# Fitting an antibody to an HNH domain-containing protein

A loop methionine, next door to a cysteine, marks the site considered here on an HNH domain-containing protein. Around it lie further loop residues and helices bearing tyrosines and glutamates. The binder is an antibody Fv, numbered sequentially along each chain.

Target sequence: MTFRNKKLLDIARGQACVMCGNQDDTVVAAHSNLLEHGKGRGLKAHDGMHAWLCYVCHTEYDQGNKMDKAERREYILTAICKTYMELWNKELIGVK

Starting design: VH: EVKLHQSGAELVNPGASVKISCKAPGYDFTFFYTEWVKQRPGHGLEWIGEILDRSGQTNYNEKFKDKATFTADTSSNTAYMQLSSLTSDDSAVYYCAKVKFLYWGQGTTVTVSS VL: DIELTQSPSSMYASLGERVTITCKASQDISNHLNWFQQKPGKSPKTLIYHAKYLADGVPSRFSGSGSGQDYSLIISSLEFEDMGIYYCLQNYSDPPTFGGGTKLELK

The two are predicted to dock like this:
């Protein structure tokens, strides 16, 4: 069952891009395209499997043709892990 | 703020080689191409080429393919450009850039003595 | 190669004046255009990327507009610190290419 949490995704507005540090109005919660993260045909990955990316870094992941499949995988995994730590460091998520 | 740090100015003899470094602030920048740009009066700005630091994949401007060689060391977050067989035409300021030219280095001046 | 033609090549303007610098591409570049500023002896500083997005730390008096082949950089109210040379850059097609620059001087 795919995890959905709109409040978690909305937190990305105003945050810094975890990959390049750019902090402008283009930063969004960018979903992973990996199948093991719940991606399907016409279905986005789990909302927990996202990264705060600016326009440049988001389009590099989604639309770029200068990274191979393995490089693209490492890119998004790195970005998700950094976003997770930022969520914790900023006290935006917690354990009940 | 993001800063790319380039190696210092070079004064060199014709026919010599020089190697310019460009250090990124962290590991995450190795996911991006390092772009190299030449600037001199009367010739504007010219793209030399690029290297994807993590893979070593290079793309060269045809004009510079026999002049420049790119390498990268991901363990130090540093990309390099080597310029060979230097002539007075190679005297210029050389810049690195990353994240599709969003961030620039401070420049490295190369002066080739007559 | 895609040619970028900047206009004007140089200009004088007064403090508080609205300044517009244009960049025309030889073909459609689909908003893959950056604007950067360079002051004497200093490194380039990106102002605008993808034709319209303001880079982090750049004052809101700067904006970008345009599409297709025709792009503009706008300074809504000129400040003393805005003196320098402005360049456009396309990264739509290899090789990336640069405009000839626009030197902006205080009147």
């Amino acid at each position: 069952m795919t995890f959905r949490n709109k409040k978690l995704l909305d937190i990305a507005r105003g945050q810094a891009c975890v990959m390049c540090g750019n902090q402008d109005d283009t930063v969004v919660a960018a979903h992973s395209n990996l199948l093991e993260h719940g991606k399907g045909r016409g279905l986005k990955a789990h909302d927990g499997m996202h990264a705060w990316l600016c326009y440049v870094c988001h389009t590099e992941y989604d639309q770029g043709n200068k990274m191979d499949k393995a490089e693209r995988r490492e890119y998004i995994l790195t970005a998700i892990c950094k976003t997770y730590m930022e969520l914790w460091n900023k006290e935006l998520i917690g354990v009940k | 703020e993001v800063k790319l740090h380039q190696s210092g100015a070079e004064l060199v003899n014709p026919g010599a080689s020089v190697k310019i470094s460009c250090k990124a602030p962290g590991y995450d920048f190795t996911f991006f191409y390092t772009e190299w740009v030449k600037q001199r009066p009367g010739h504007g700005l010219e793209w030399i080429g690029e290297i994807l630091d993590r893979s070593g994949q290079t793309n060269y401007n045809e004009k510079f393919k026999d002049k420049a060689t790119f390498t990268a060391d991901t363990s130090s977050n540093t990309a390099y450009m080597q310029l060979s067989s230097l002539t007075s035409d190679d005297s210029a300021v050389y810049y690195c850039a990353k994240v599709k030219f969003l961030y620039w280095g401070q420049g490295t001046t190369v002066t080739v003595s007559s | 190669d895609i040619e970028l033609t900047q206009s004007p090549s140089s200009m004088y303007a007064s403090l508080g004046e609205r300044v517009t610098i244009t960049c025309k591409a030889s073909q459609d570049i689909s908003n893959h255009l950056n604007w950067f500023q360079q002051k004497p002896g200093k490194s380039p500083k990106t102002l605008i990327y993808h034709a319209k997005y303001l880079a982090d730390g750049v004052p809101s008096r700067f904006s970008g507009s345009g599409s297709g082949q025709d792009y503009s950089l706008i300074i809504s109210s000129l400040e003393f610190e805005d003196m320098g040379i402005y360049y456009c850059l396309q990264n739509y097609s290899d090789p990336p290419t640069f405009g000839g620059g626009t030197k902006l001087e205080l009147k």

Every structure, and every gain or loss described, is a computational estimate rather than a measurement. Each mutant is made from, and compared with, the best design so far.

## Heavy-chain F29→Y and F31→L

In CDR-H1, F29 rests on target C20, and F31 on target M19, E74, Y75 and T78. How do these substitutions affect complex formation?

Prediction: It is strongly disfavoured, and the starting design stays.

No reliable pose emerges. Leucine may be too small to replace the ring at 31, but the two effects cannot be separated.

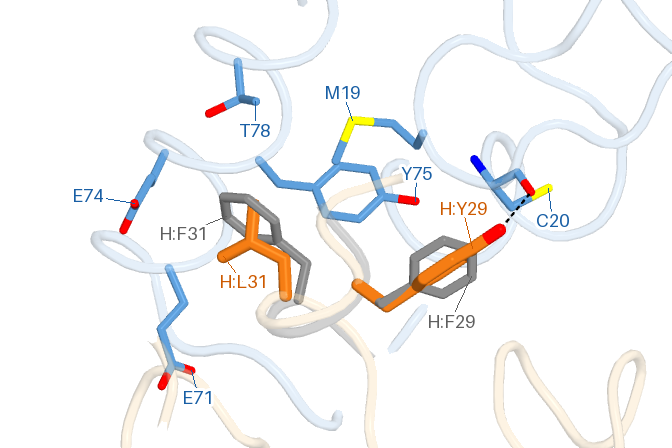
Heavy-chain F29→Y and F31→L near target M19, C20, E74 and Y75, with old side chains gray, new ones orange and target residues blue. Here and below, any dashes link polar atoms that lie close in one sampled model; some don't hold up in repeat predictions, and the text doesn't count them.

## Heavy-chain F31→W and L52→Y

F31 lies between the target's M19 and a helix, while L52 in CDR-H2 only grazes target K66 and E71. Do larger side chains compromise recognition?

Prediction: No, recognition improves, and both are carried forward.

W31 reaches target M67 and E71 while giving up T78, and Y52 settles against K66. Broader aromatic packing probably outweighs the loss of heavy-chain D28's salt bridge to target K82.

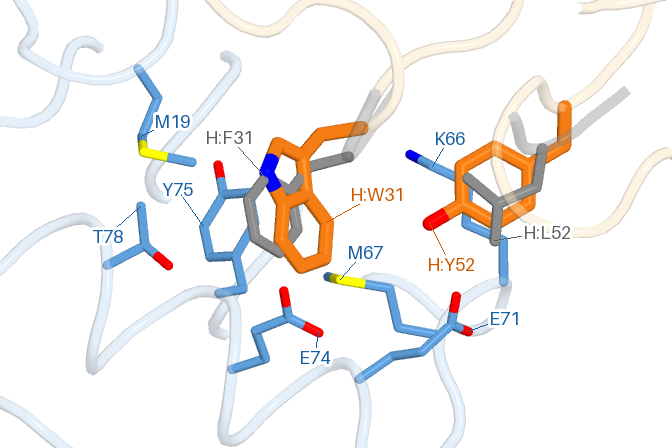
Heavy-chain F31→W and L52→Y with target M19, K66, M67, E71 and Y75.

## Heavy-chain D28→T and light-chain Y53→F

D28 now only brushes target M19 and K82. Y53, in CDR-L2, lies against target T26 and Y55. Is binding tighter, looser or the same?

Prediction: Tighter, so both substitutions are kept.

T28 hydrogen-bonds to the target's M19 backbone and packs against M19 and K82. Heavy-chain W31 gains target T78 and a backbone hydrogen bond to K66. Since F53 keeps the old contacts, threonine is the likelier contributor.

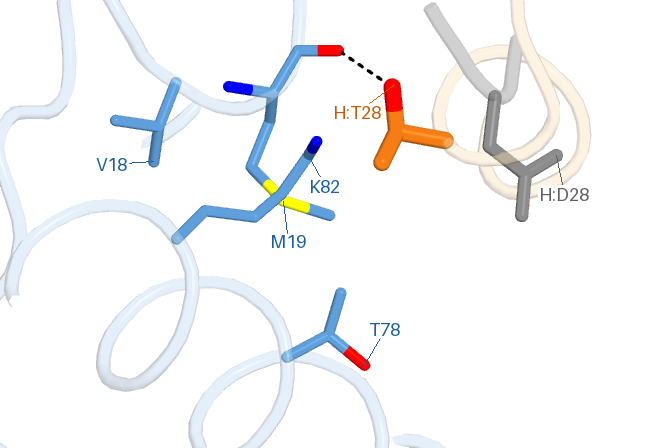
Heavy-chain D28→T with target V18, M19, T78 and K82.

## Heavy-chain W31→A and Y33→E

W31 spans target M19, M67, E74, Y75 and T78, and neighbouring Y33 leans on target K66. What happens to complex formation?

Prediction: It is strongly disfavoured, and the mutant is dropped.

The antibody has no dependable placement. Glutamate could in principle pair with K66, but losing both rings probably removes too much packing surface.

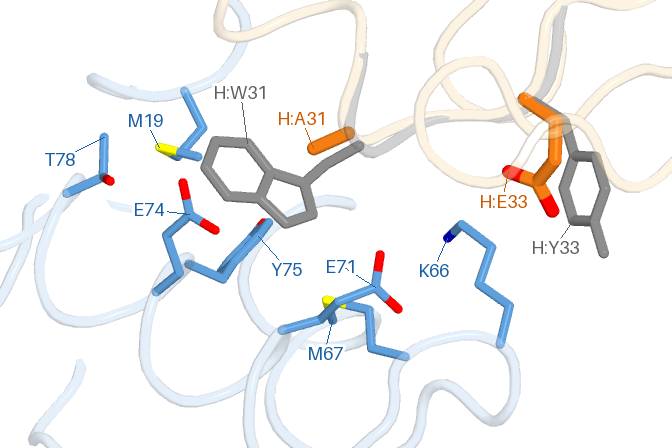
Heavy-chain W31→A and Y33→E, overlaid on the earlier design's pose, with target M19, K66, M67 and Y75.

## Heavy-chain F29→Y and Y52→R

F29 contacts target C20. Y52 packs against target K66 and E71 and hydrogen-bonds to E71. Does this pair compromise recognition?

Prediction: Yes, recognition suffers, and neither is kept.

Y29 adds a hydrogen bond to the target's C20 backbone, and R52 forms salt bridges with target E60 and E71. However, heavy-chain R54 loses its own bridge to E71, and W31 its bond to K66. The arginines may compete for one glutamate.

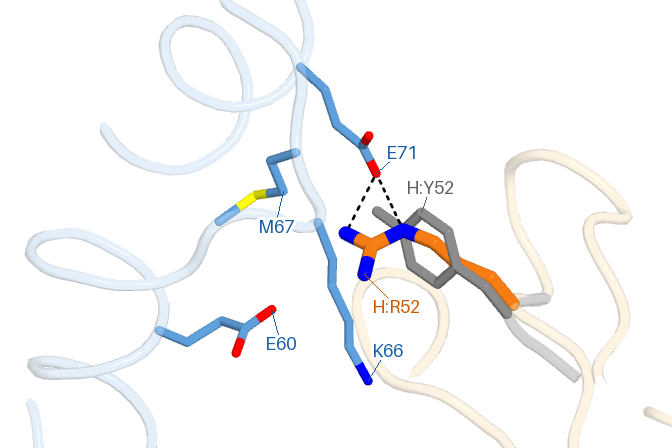
Heavy-chain Y52→R with target E60, K66, M67 and E71.

## Heavy-chain F32→Y and light-chain L54→T

F32 sits against target C57 and E60, while L54 in CDR-L2 skims target D24. Tighter, looser or the same?

Prediction: Looser, so the best design so far stands.

Y32 keeps C57 and hydrogen-bonds to target Y75 but leaves E60, while T54 remains peripheral. The hydroxyl may displace a well-seated ring, though the light-chain substitution could also matter.

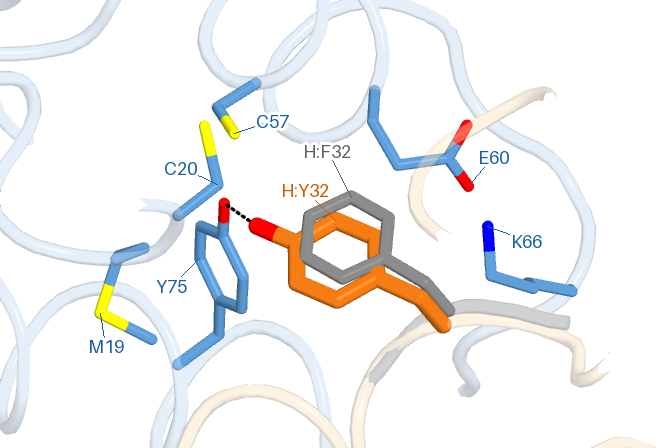
Heavy-chain F32→Y with target C57, E60 and Y75.

## Heavy-chain T28→S and F29→L

T28 bonds to the target's M19 backbone and touches M19 and K82, while F29 covers target C20. How does complex formation respond?

Prediction: It is strongly disfavoured, and both are discarded.

S28 retains the hydrogen bond but loses K82, and L29 still meets C20. These modest changes hardly explain so large a drop. Smaller side chains may support the loop less well.

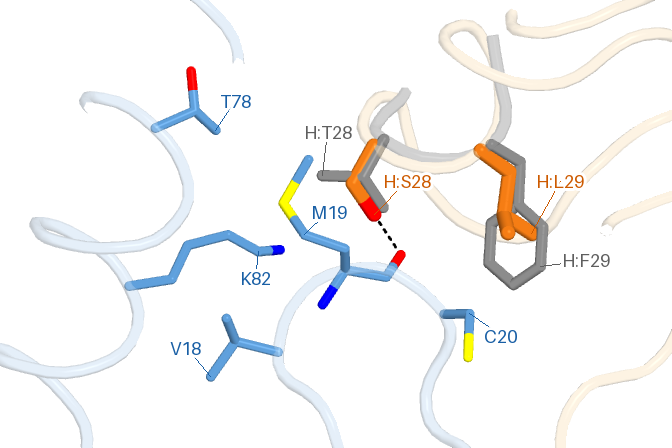
Heavy-chain T28→S and F29→L with target M19, C20 and K82.

## Heavy-chain K100→E and light-chain L54→V

K100, in CDR-H3, packs on target V56 and forms a salt bridge with target E60. L54 scarcely reaches target D24. Is recognition compromised?

Prediction: Yes, and the mutant is set aside.

E100 still touches V56 but puts a negative charge beside E60. With V54 as marginal as the leucine, repulsion is the likely cause.

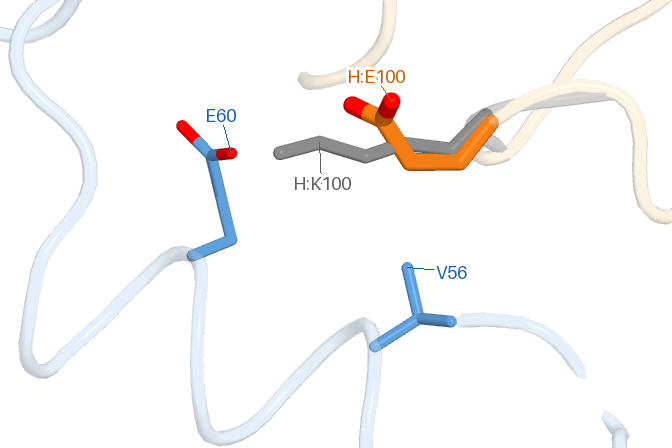
Heavy-chain K100→E with target V56 and E60.

## Heavy-chain T28→Y and light-chain L54→K

T28 fits against target M19 and K82, and L54 lies at the fringe, by target D24. What is the verdict on binding?

Prediction: Looser, so T28 and L54 stay.

Y28 adds target T78, but heavy-chain Y27 and W31 both lose it, suggesting that the large ring crowds its neighbours. K54 makes no salt bridge with D24.

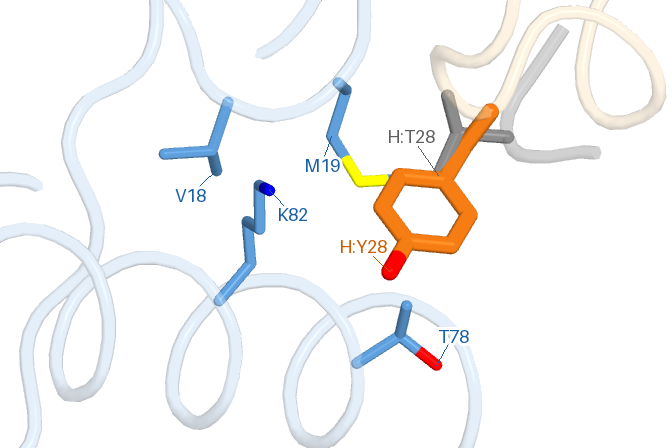
Heavy-chain T28→Y with target M19, T78 and K82.

## Heavy-chain Y52→L and light-chain Y49→F

Y52 engages target K66 and E71. Y49, a framework residue, hydrogen-bonds to target N22, D24 and T26 and packs on D24, Y55 and V56. What follows for complex formation?

Prediction: It is strongly disfavoured, and both tyrosines are retained.

L52 makes no lasting contact. F49, lacking the hydroxyl, forfeits those hydrogen bonds along with the Y55 contact. Both losses plausibly contribute.

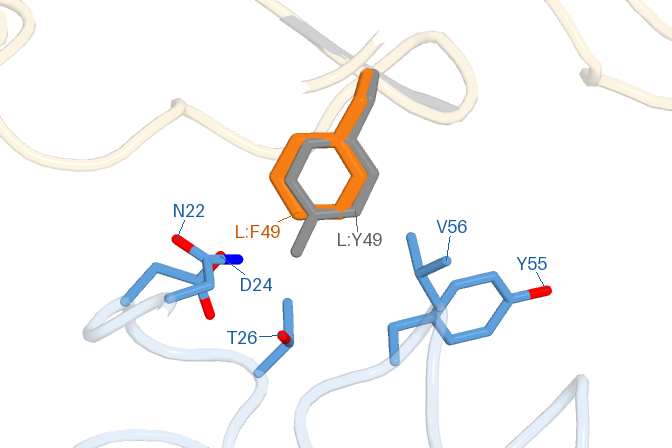
Light-chain Y49→F with target N22, D24, T26, Y55 and V56.

## Heavy-chain Y27→P and R54→F

Y27 in CDR-H1 touches target T78, and R54 in CDR-H2 forms salt bridges with target E71 and E74. Does recognition suffer?

Prediction: Yes, severely, and neither is carried forward.

P27 loses hold of the target, F54 merely rests against E71, and heavy-chain Y52 loses its hydrogen bond there. An uncharged ring probably suits this acidic patch poorly, and proline may also distort CDR-H1.

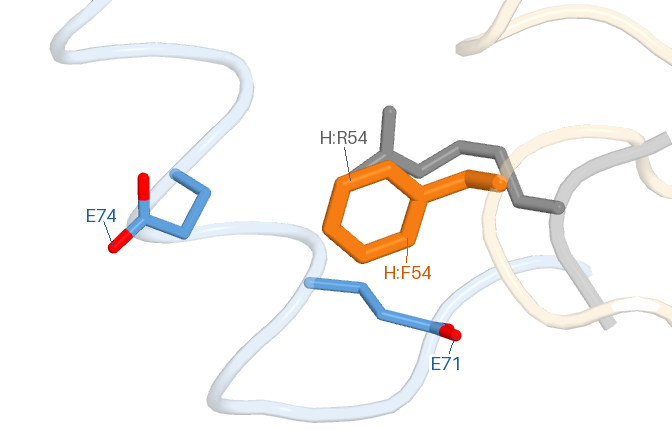
Heavy-chain R54→F with target E71 and E74.

## Heavy-chain F29→Y and light-chain Y49→L

F29 lies on target C20, while Y49 links the target's N22, D24 and T26 with Y55 and V56. Tighter, looser or unchanged?

Prediction: Looser, and the mutant is passed over.

Y29 again bonds to the C20 backbone, but L49 only brushes N22 and V56, and light-chain F53 loses target Y55. As with phenylalanine at 49, the missing hydrogen bonds are a likely cost.

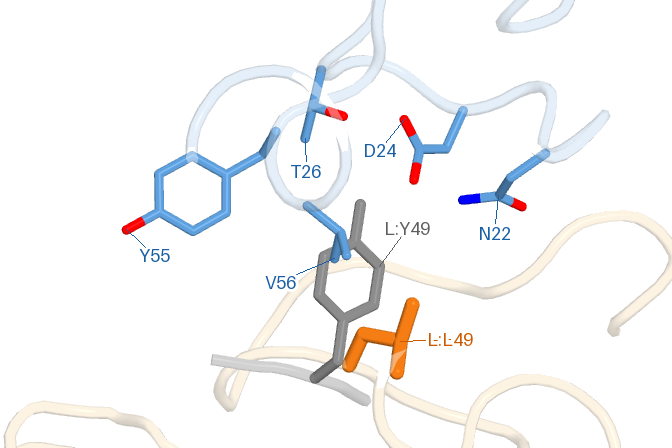
Light-chain Y49→L with target N22, D24, T26, Y55 and V56.

## Heavy-chain Y103→N and light-chain F53→Y

Y103, in CDR-H3, packs on target C20 and hydrogen-bonds to the backbone at C20 and N22. F53 contacts target T26 and Y55. How does complex formation fare?

Prediction: It is strongly disfavoured, so both are dropped.

N103 makes no stable contact, and light-chain Y49 loses its bond to target N22. Y53 keeps the same partners, which points to asparagine being too short to reach the loop.

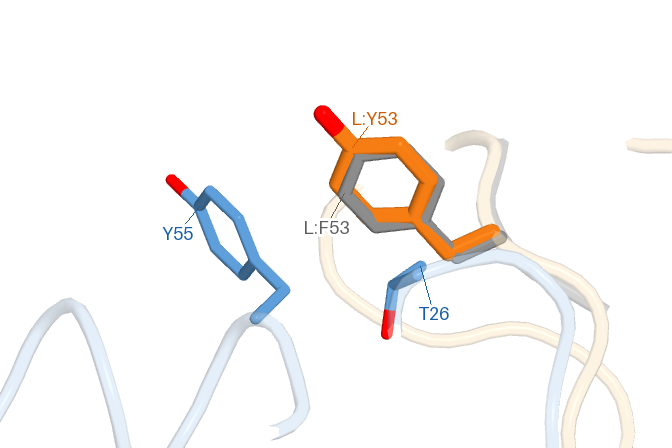
Light-chain F53→Y with target T26 and Y55.

## Light-chain D56→F and D94→L

D56, in CDR-L2, touches target Q23. D94, in CDR-L3, initially paired with target K66 but now has no steady partner. Do these substitutions compromise recognition?

Prediction: No, recognition improves, and both are kept.

F56 covers target Q23 and D24, L94 stays unengaged, and heavy-chain W31 regains target E71. Replacing a negative charge near D24 with a packing surface may explain the gain, though neither substitution is tested alone.

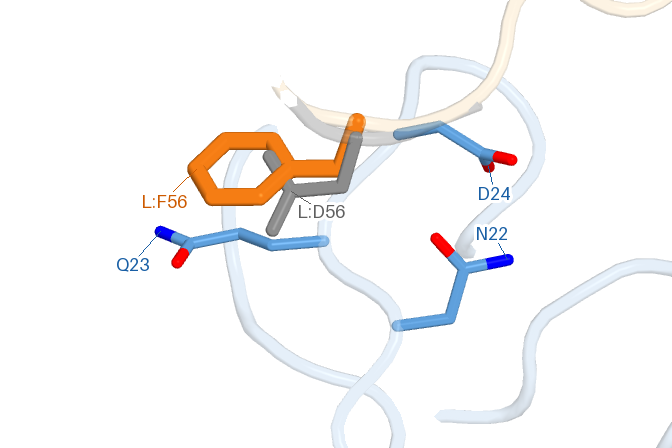
Light-chain D56→F with target N22, Q23 and D24.

## Heavy-chain Y52→H and light-chain F56→Y

Y52 packs on target K66 and hydrogen-bonds to E71, while F56 lies over target Q23 and D24. Is binding tighter, looser or the same?

Prediction: Looser, and neither is kept.

Y56 preserves the old contacts, but H52 disengages. Heavy-chain W31 loses its bond to target K66, and R54 its bridge to E71, just as with arginine at 52. Tyrosine there probably steadies its neighbours.

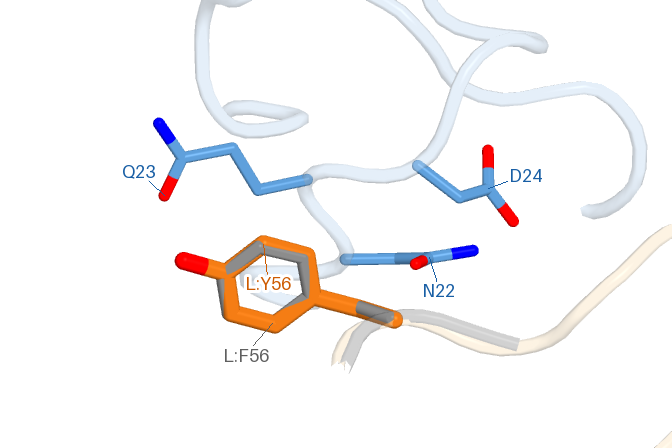
Light-chain F56→Y with target N22, Q23 and D24.

## What this target wants

The best design overall carries heavy-chain D28→T, F31→W and L52→Y with light-chain Y53→F, D56→F and D94→L. It is predicted to bind far better than the starting design, with a confidently modelled interface.

Final design: VH: EVKLHQSGAELVNPGASVKISCKAPGYTFTWFYTEWVKQRPGHGLEWIGEIYDRSGQTNYNEKFKDKATFTADTSSNTAYMQLSSLTSDDSAVYYCAKVKFLYWGQGTTVTVSS VL: DIELTQSPSSMYASLGERVTITCKASQDISNHLNWFQQKPGKSPKTLIYHAKFLAFGVPSRFSGSGSGQDYSLIISSLEFEDMGIYYCLQNYSLPPTFGGGTKLELK

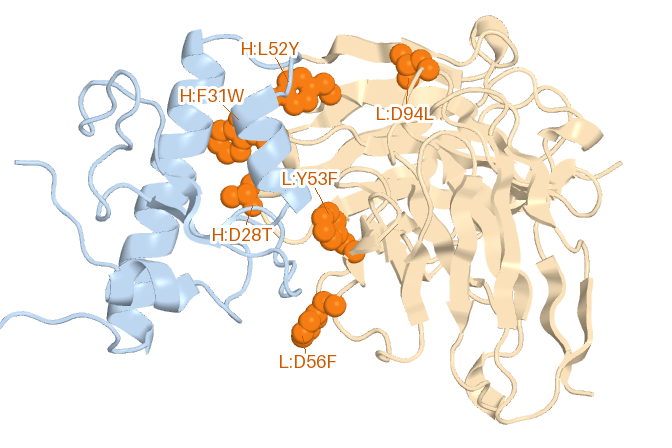
The final complex, with the target pale blue, the binder pale orange and side chains that differ from the start as orange spheres.

On the heavy chain, the predictions favour a large aromatic at 31, between the target's M19 loop and E71–T78 helix, supported by compact threonine at 28 and phenylalanines at 29 and 32. They favour tyrosine at 52 for target K66 and E71, tyrosine at 103 for the backbone around target C20, and positive charges at 54 and 100 facing the target's glutamates.

On the light chain, they favour tyrosine at 49, bonding to target N22, D24 and T26, with phenylalanines at 53 and 56 for packing.

Because the substitutions come in pairs, individual preferences remain inferences. The predictions argue against shrinking the central rings, placing an acid beside target E60, or adding a hydrogen bond or salt bridge at the expense of existing contacts.